The target is a SLOG family protein from Bosea.

Target sequence: MTTAIICGGRSYGIVPSDHAPAAYERLRADADREKARLAQILMAAVDRLGIDRMVMGDQKGADYLASSWCHEHDVPFQVYEADWRTHGDAAGPIRNLQMIKEERPMPEICIAFPGSRGTRNMVKQAQAHFLRVIPIDWTP

Starting minibinder sequence: MKSLDEHIDDVVRAIREGRDPADIDEDDLLAVAEALNVYAGVPGVDQDALDPTQRERVVDRLAYLVANGQYDEFRRRVRRRLQ

The predicted pose of the binder on its target:
């Protein structure tokens, strides 16, 4: 049994809510392209790497797309929520560590879509715990 | 001079004896850390010491591989990479 951590940016696959109406079709096409890319990668992870369980955070973007994809394709998954009330700005990094240390069986692989500080934190923690990291369309 | 296999064997024995990660030989842990990096495809870090958190990570990961039937594959993959 092989578990993957899925991470990426909060804007990945998202149409910005503050766009001009005329930009909507182009921004929707961009978001659709990212959604299709994530679906392609997750399907390949199942088919090629034998991933049969996925874990992700509770943010918009890559997290939401990943949990939605798992639900739609009947792939077992678990969402890890960050506790902002308790930990403030540390909530994200603490939740990222929880996915490594509390998930059983321990994750083997971290698949990282483009993102920012939160995604880089997830990748650094995964590497420090000897998990394979597969960055998608970016270099750490 | 100890072989990589001997380093790994010594850490596995220490884990089975319930030794505190802080008390496990550092040269053994450094060799295991590099083997774990090889196994995971993670870039190695050129270092000659491990802080307490790093020691725990090495021990936890090796213990996991042993407990979950992945130890033989770990040893085989590491040996293959060294040839």
């Amino acid at each position: 049994m092989t578990t993957a951590i899925i991470c990426g940016g909060r804007s990945y696959g998202i149409v910005p809510s503050d766009h001009a109406p005329a930009a909507y079709e182009r921004l929707r096409a961009d978001a659709d392209r990212e959604k299709a890319r994530l679906a392609q990668i997750l399907m390949a992870a199942v088919d090629r790497l034998g991933i049969d369980r996925m874990v992700m955070g509770d943010q918009k973007g890559a997290d939401y797309l990943a949990s939605s994809w798992c639900h739609e394709h009947d792939v077992p998954f678990q969402v890890y929520e960050a506790d902002w009330r308790t930990h403030g700005d540390a909530a994200g990094p603490i939740r990222n560590l929880q996915m490594i240390k509390e998930e059983r069986p321990m994750p083997e692989i971290c698949i990282a879509f483009p993102g920012s500080r939160g995604t880089r934190n997830m990748v650094k923690q995964a590497q420090a715990h000897f998990l394979r990291v597969i960055p998608i369309d970016w270099t750490p | 001079m100890k072989s990589l296999d001997e380093h790994i064997d010594d850490v596995v024995r220490a884990i089975r004896e319930g030794r505190d990660p802080a008390d496990i030989d550092e040269d053994d842990l450094l060799a295991v850390a590099e083997a774990l990096n090889v196994y995971a495809g993670v870039p190695g870090v050129d270092q000659d010491a491990l802080d307490p958190t790093q020691r725990e990570r090495v021990v936890d990961r090796l213990a996991y591989l042993v407990a979950n039937g992945q130890y033989d594959e770990f040893r085989r993959r590491v040996r293959r990479r060294l040839q």

All structures here are predicted, and every binding outcome is computed from them rather than measured.

Relative to the starting design, which serves as the current lead, Ala33→Glu + Val42→Ile is predicted to strongly disfavor complex formation. In the lead, binder Ala33 on helix 2 only grazes target Phe130, while Val42, in the following loop, rests against target Gln127. The mutant cannot be placed reliably on the target. A charge beside the aromatic ring may be unwelcome, but the two substitutions cannot be judged separately.

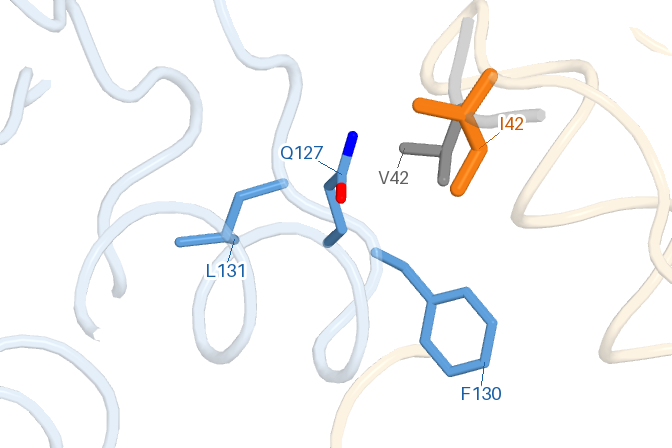
Val42→Ile overlaid on the lead's pose, with the old side chain gray, the new one orange, and target Gln127, Phe130 and Leu131 blue. Here and below, any dashes link polar atoms that lie close in one sampled model; the discussion ignores those that don't recur across predictions.

Introduced into the current lead, Ala33→Pro + Ala40→Ser produces a loss in predicted binding. Both positions lie on binder helix 2, where Ala40 sits against target Phe130, and the mutant has no dependable docking. Proline tends to break helices and serine makes a nonpolar contact more polar, so either could be responsible.

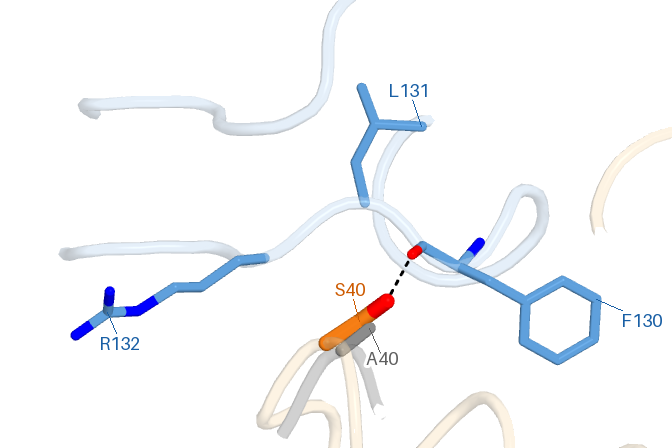
Ala40→Ser with target Phe130, Leu131 and Arg132.

The Tyr64→Phe mutant is predicted to be far less able to bind the target. Binder Tyr64, on helix 3, lies against target Pro105 and Met106. Phenylalanine keeps the ring and drops only the hydroxyl, yet no convincing complex emerges. The lead's contacts do not explain so large an effect.

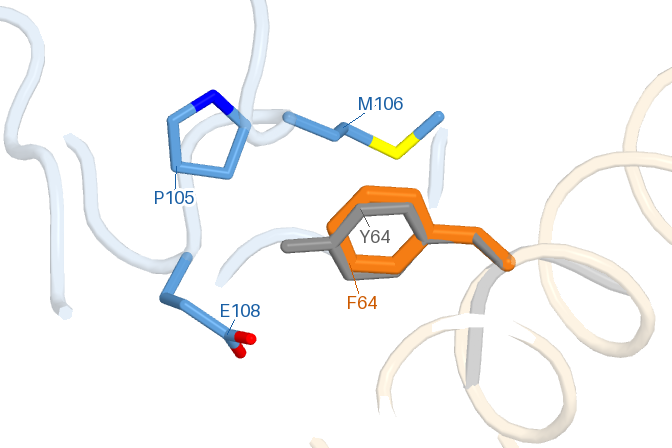
Tyr64→Phe overlaid on the lead's pose, with target Pro105, Met106 and Glu108.

Val42→Gln + Val58→Ile likely favors complex formation. Binder Gln42 keeps the contact with target Gln127 and adds a hydrogen bond to its backbone, something a valine side chain cannot do. On binder helix 3, Ile58 meets target Phe130 as valine did, with a little more nonpolar surface to offer. Either substitution could supply the gain, and both are carried forward as the current lead.

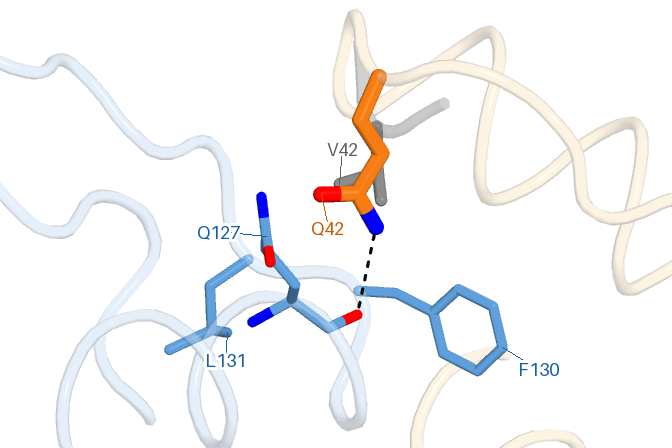
Val42→Gln with target Gln127, Phe130 and Leu131.

Judged against the current lead, Ala33→Gly + Tyr64→Leu confers greatly diminished predicted binding. In this lead, binder Ala33 sits against target Phe130, while binder Tyr64 touches target Met106 and hydrogen-bonds to Glu108. The mutant's placement is uncertain. Glycine removes a contacting methyl group and may loosen the helix, and leucine has neither the ring nor the hydroxyl of tyrosine.

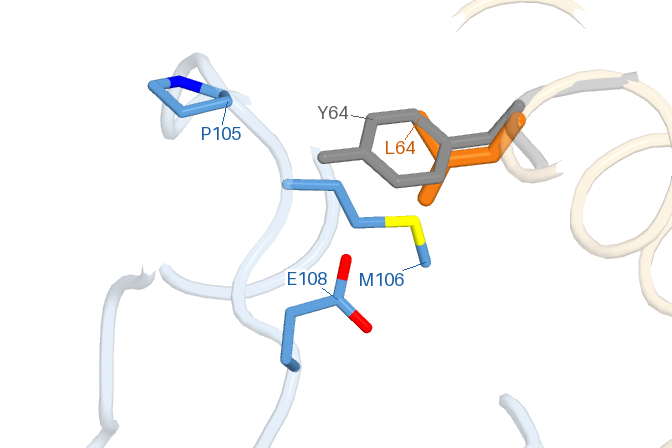
Tyr64→Leu overlaid on the lead's pose, with target Pro105, Met106 and Glu108.

With Leu36→Val + Arg61→Tyr, computed binding comes out much weaker than for the current lead. Binder Leu36 on helix 2 and Arg61 on helix 3 both press against target Phe130, and the arginine also forms a salt bridge with target Glu108. Valine shortens the reach toward the ring and tyrosine removes the positive charge, which may be why no clear binding arrangement is found.

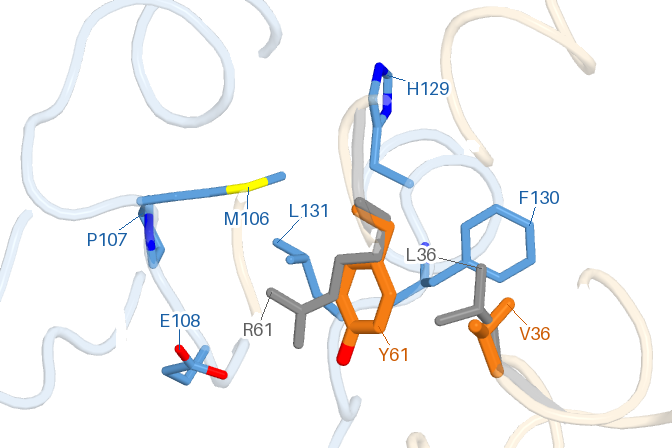
Leu36→Val + Arg61→Tyr overlaid on the lead's pose, with target residues including Glu108 and Phe130.

Relative to the current lead, Ala40→Phe + Arg57→Ile seems to strongly disfavor complex formation in the model. Binder Phe40 still meets target Phe130, while position 57 on helix 3 shifts from target Ala128 and His129 to His129 and Phe130. Binder Gln42 moves its hydrogen bond from the backbone of target Gln127 to that of Leu131, and binder Arg61 gains one to the backbone of target Pro107. The rearrangement suggests that added bulk around Phe130 disturbs the fit.

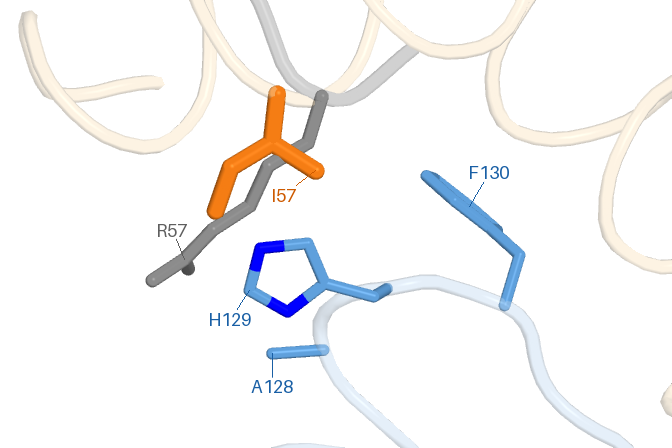
Arg57→Ile with target Ala128, His129 and Phe130.

Introduced into the current lead, Leu36→Tyr + Asn37→Asp produces a large loss in predicted binding. These neighbors on binder helix 2 both contact target Phe130 in the lead, whereas the mutant yields no trustworthy complex. Tyrosine may crowd the ring, and aspartate would put a negative charge against a nonpolar surface.

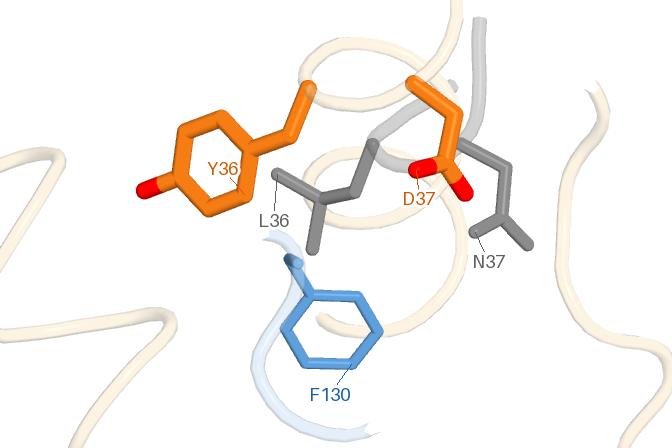
Leu36→Tyr + Asn37→Asp with target Phe130.

The Ala33→Thr + Leu36→Met mutant is expected to be less able to bind the target. Both new side chains keep their contact with target Phe130, and binder Arg61 even gains a hydrogen bond to the backbone of target Pro107. The contacts therefore do not account for the decline, although branched threonine generally suits a helix less well than alanine.

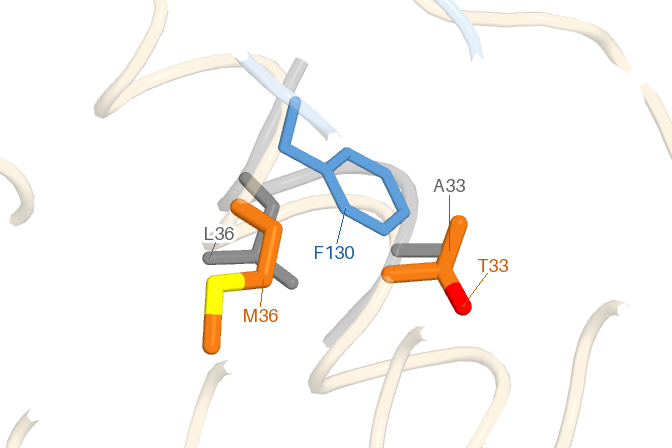
Ala33→Thr + Leu36→Met with target Phe130.

Ala40→Pro likely disfavors complex formation, and by a wide margin. Binder Ala40 offers target Phe130 a small nonpolar surface, and with proline there the binder finds no well-defined place on the target. Proline lacks the backbone amide hydrogen used in helical bonding, so it plausibly distorts this part of helix 2.

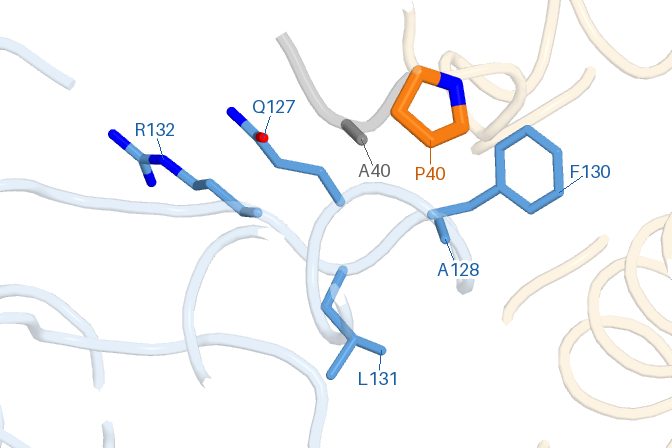
Ala40→Pro overlaid on the lead's pose, with target residues including Gln127, Phe130 and Arg132.

Judged against the current lead, Leu36→Met alone confers diminished predicted binding. Binder Met36 still reaches target Phe130, but binder Ala40 loses its contact with that ring. Leucine's compact, branched shape may seat the ring better than flexible methionine does. This also shows that methionine can cause a decline without the threonine that accompanied it earlier.

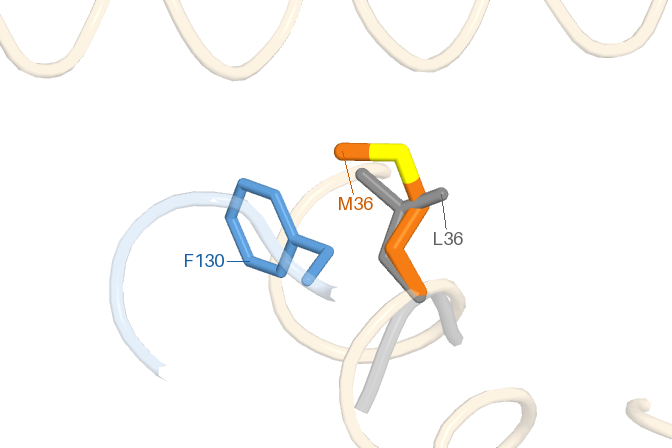
Leu36→Met with target Phe130.

With Gln70→Arg, modelled binding comes out much stronger than for the current lead. Gln70, on binder helix 4, hydrogen-bonds to target Glu108. Arginine makes this a salt bridge and also hydrogen-bonds to Thr2 in a target strand. Meanwhile, binder Arg61 gains hydrogen bonds to the backbone of target Pro107 and Phe130. The long, positive side chain appears to complement the acidic loop residue and help Arg61 settle. This mutant becomes the current lead.

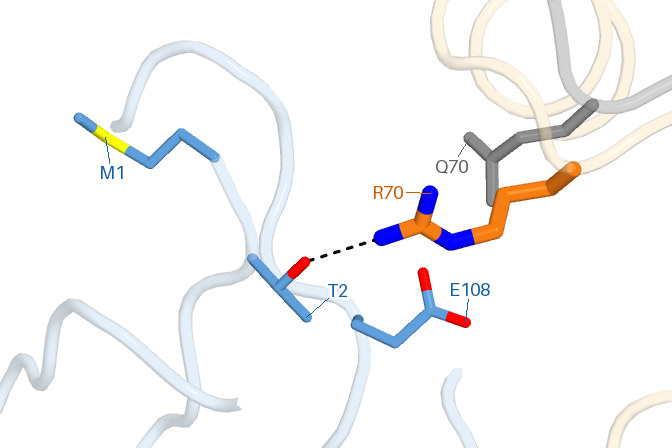
Gln70→Arg with target Met1, Thr2 and Glu108.

Relative to the current lead, Asp10→Ala + Arg57→Asn is predicted to favor complex formation. Where binder Arg57 leaned on target Ala128 and His129, the shorter asparagine hydrogen-bonds to the Ala128 backbone and to His129, while staying against the histidine. Binder Asp60 also regains a salt bridge with target Lys101 that was present in the starting design. Position 10, on binder helix 1, has no consistent target contact before or after, so Asn57 is the likelier contributor, though it is not tested alone. Both substitutions pass into the current lead.

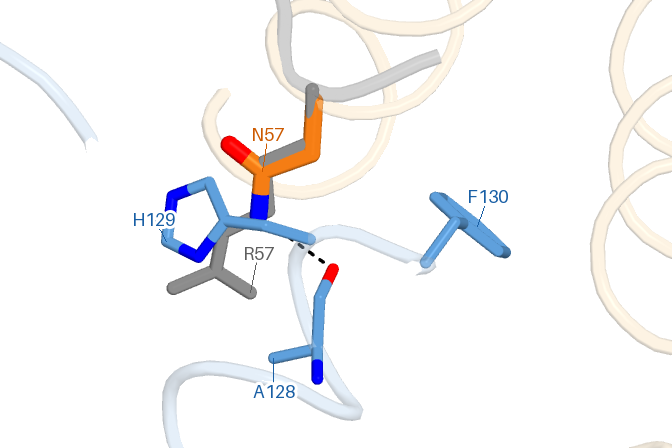
Arg57→Asn with target Ala128, His129 and Phe130.

Introduced into the current lead, Asp48→Thr + Tyr64→Phe produces essentially no net change in predicted binding. Binder loop position 48 makes no lasting contact with the target in either form. Binder Phe64 stays against target Pro105 and Met106 and touches Glu108, though without tyrosine's hydrogen bond. Binder Arg70 gains a hydrogen bond to the backbone of target Met1, while binder Arg61 loses one to the backbone of Glu108. These changes may offset each other, and the lead is retained.

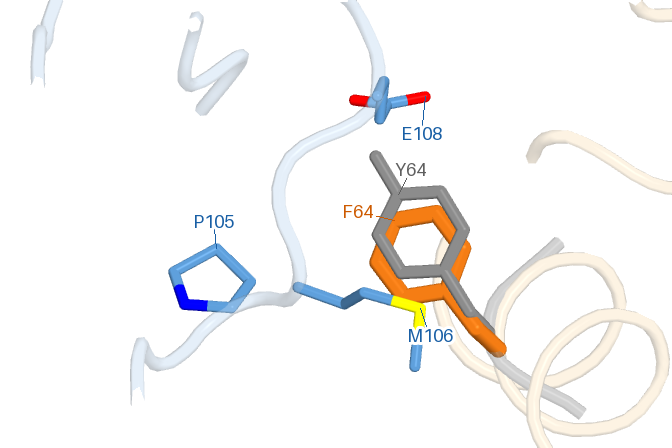
Tyr64→Phe with target Pro105, Met106 and Glu108.

The Ala40→Tyr + Arg61→Tyr mutant is predicted to be far less able to bind the target. In the current lead, binder Arg61 lies against target Met106, Phe130 and Leu131 and hydrogen-bonds to the backbone of Pro107, Glu108 and Phe130. Tyrosine cannot reproduce that network, and a second tyrosine in place of the small binder Ala40 may crowd Phe130. No reliable complex is obtained, so both explanations remain inferences.

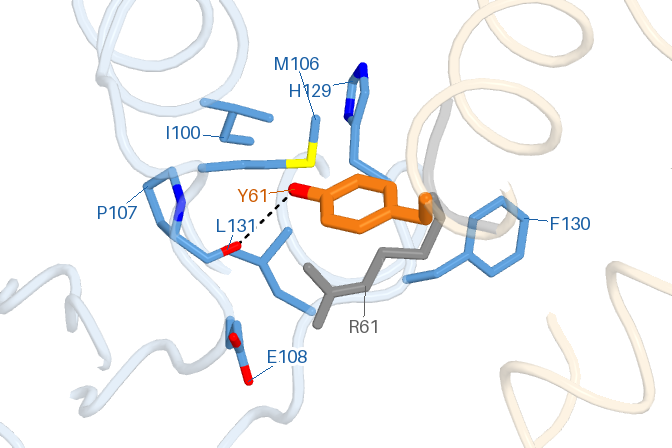
Arg61→Tyr with target residues including Met106, Pro107, Glu108 and Phe130.

Leu36→Phe + Asp60→Glu likely disfavors complex formation severely. Binder Phe36 still contacts target Phe130, and Glu60 on binder helix 3 keeps the salt bridge to target Lys101. Elsewhere, however, binder Ala40 slips from target Phe130 to Arg132, and binder Gln42 lets go of target Gln127. Binder Arg61 and Tyr64 gain hydrogen bonds to the backbone of target His129 and Met106, respectively. One or both larger side chains may be pushing the binder out of register.

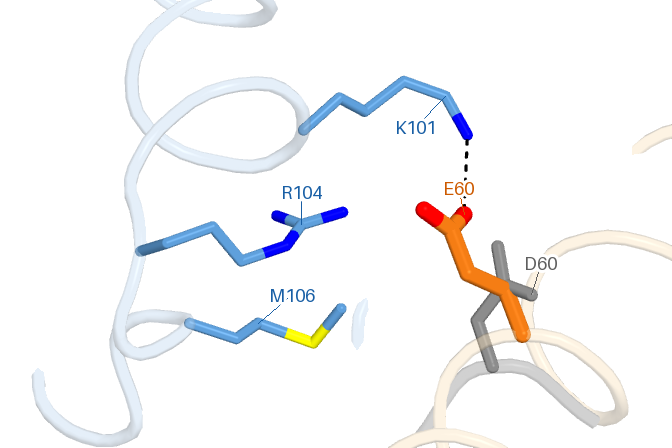
Asp60→Glu with target Lys101, Arg104 and Met106.

Judged against the current lead, Tyr64→Phe alone confers no appreciable change in predicted binding. The ring again contacts target Pro105, Met106 and Glu108, and binder Arg70 again bonds to the backbone of target Met1. Binder Arg61 loses its bond to the Glu108 backbone and its contact with target Leu131. The lead keeps tyrosine. Recall that the same substitution fares very poorly in the starting design: the interactions acquired since may make the hydroxyl dispensable.

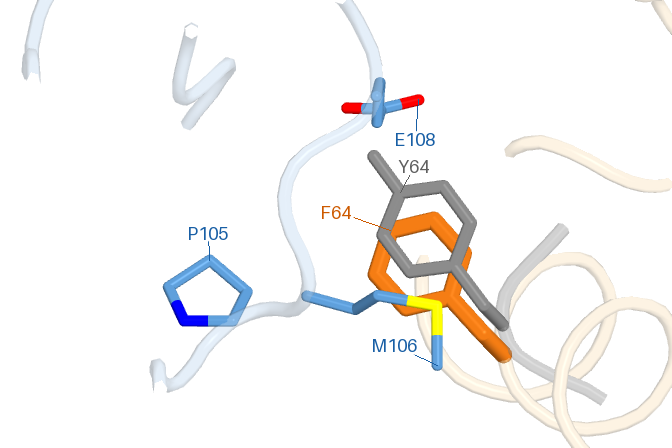
Tyr64→Phe beside target Pro105, Met106 and Glu108.

With Asp60→Tyr, computed binding comes out far weaker than for the current lead. The binder trades its salt bridge with target Lys101 for a hydrogen bond to Arg104 and a contact with Met106. At the same time, binder Arg61 loses its hydrogen bonds to the backbone of target Pro107, Glu108 and Phe130. The ring's new contacts apparently cannot repay the lost charge pairing and the disturbance to its neighbor.

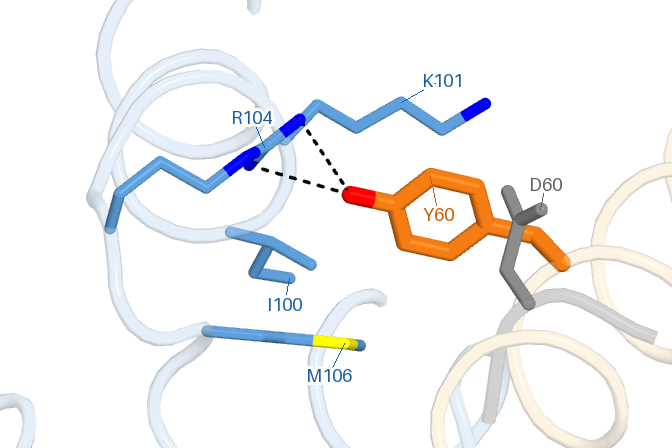
Asp60→Tyr with target Ile100, Lys101, Arg104 and Met106.

Relative to the current lead, Asn57→Tyr + Ile58→Val is predicted to strongly disfavor complex formation. Binder Tyr57 spreads across target Ile100, Met106, His129 and Phe130 but gives up asparagine's hydrogen bonds, while binder Val58 still touches Phe130. Binder Ala40 and Gln42 no longer nestle against target Phe130 and Gln127, respectively, and binder Asp60 loses its salt bridge. The bulky tyrosine may displace the binder, though the return to valine could also contribute.

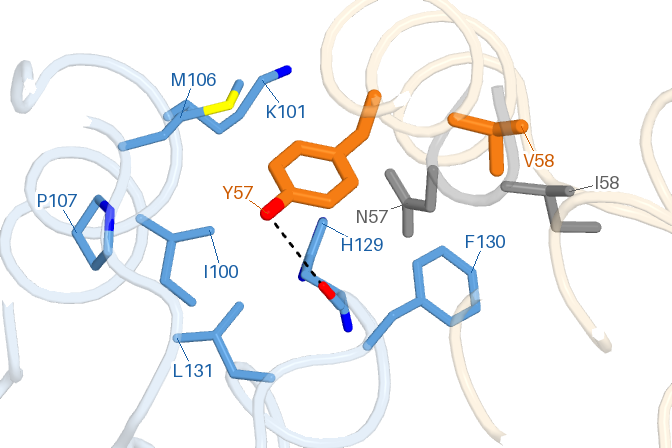
Asn57→Tyr + Ile58→Val with target residues including Ile100, Met106, His129 and Phe130.

The best design overall carries Asp10→Ala + Val42→Gln + Arg57→Asn + Val58→Ile + Gln70→Arg. It is predicted to bind far better than the starting design, and its interface is modelled with confidence.

Final sequence: MKSLDEHIDAVVRAIREGRDPADIDEDDLLAVAEALNVYAGQPGVDQDALDPTQRENIVDRLAYLVANGRYDEFRRRVRRRLQ

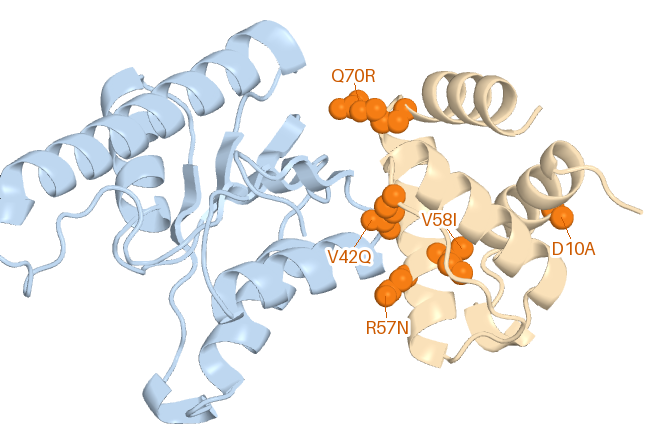
The final complex, with the target pale blue, the binder pale orange, and side chains that differ from the start as orange spheres.

The predictions favor a binder that fits closely around the target's loop residue Phe130. Binder Ala33, Leu36, Asn37 and Ala40 line this site from helix 2, joined by Ile58 and Arg61 from helix 3. The favored pattern is small, helix-friendly residues at 33 and 40, leucine at 36, a neutral amide at 37 and a branched nonpolar residue at 58, although several of these preferences rest on paired substitutions.

Around that center, the predictions favor well-matched polar side chains. Binder Arg61 bonds to the target backbone, and Arg70, the clearest single improvement, pairs with target Glu108. Binder Asp60 offers a short acidic partner to target Lys101, and the amides of binder Gln42 and Asn57 engage the target helix at Gln127 to His129. Binder position 64 supplies an aromatic ring against target Pro105 and Met106, with tyrosine the safer choice across backgrounds.

The models argue against proline in helix 2, larger side chains around target Phe130, and tyrosine in place of binder Asn57, Asp60 or Arg61. A substitution that adds contacts of its own can still weaken predicted binding when neighboring residues lose theirs.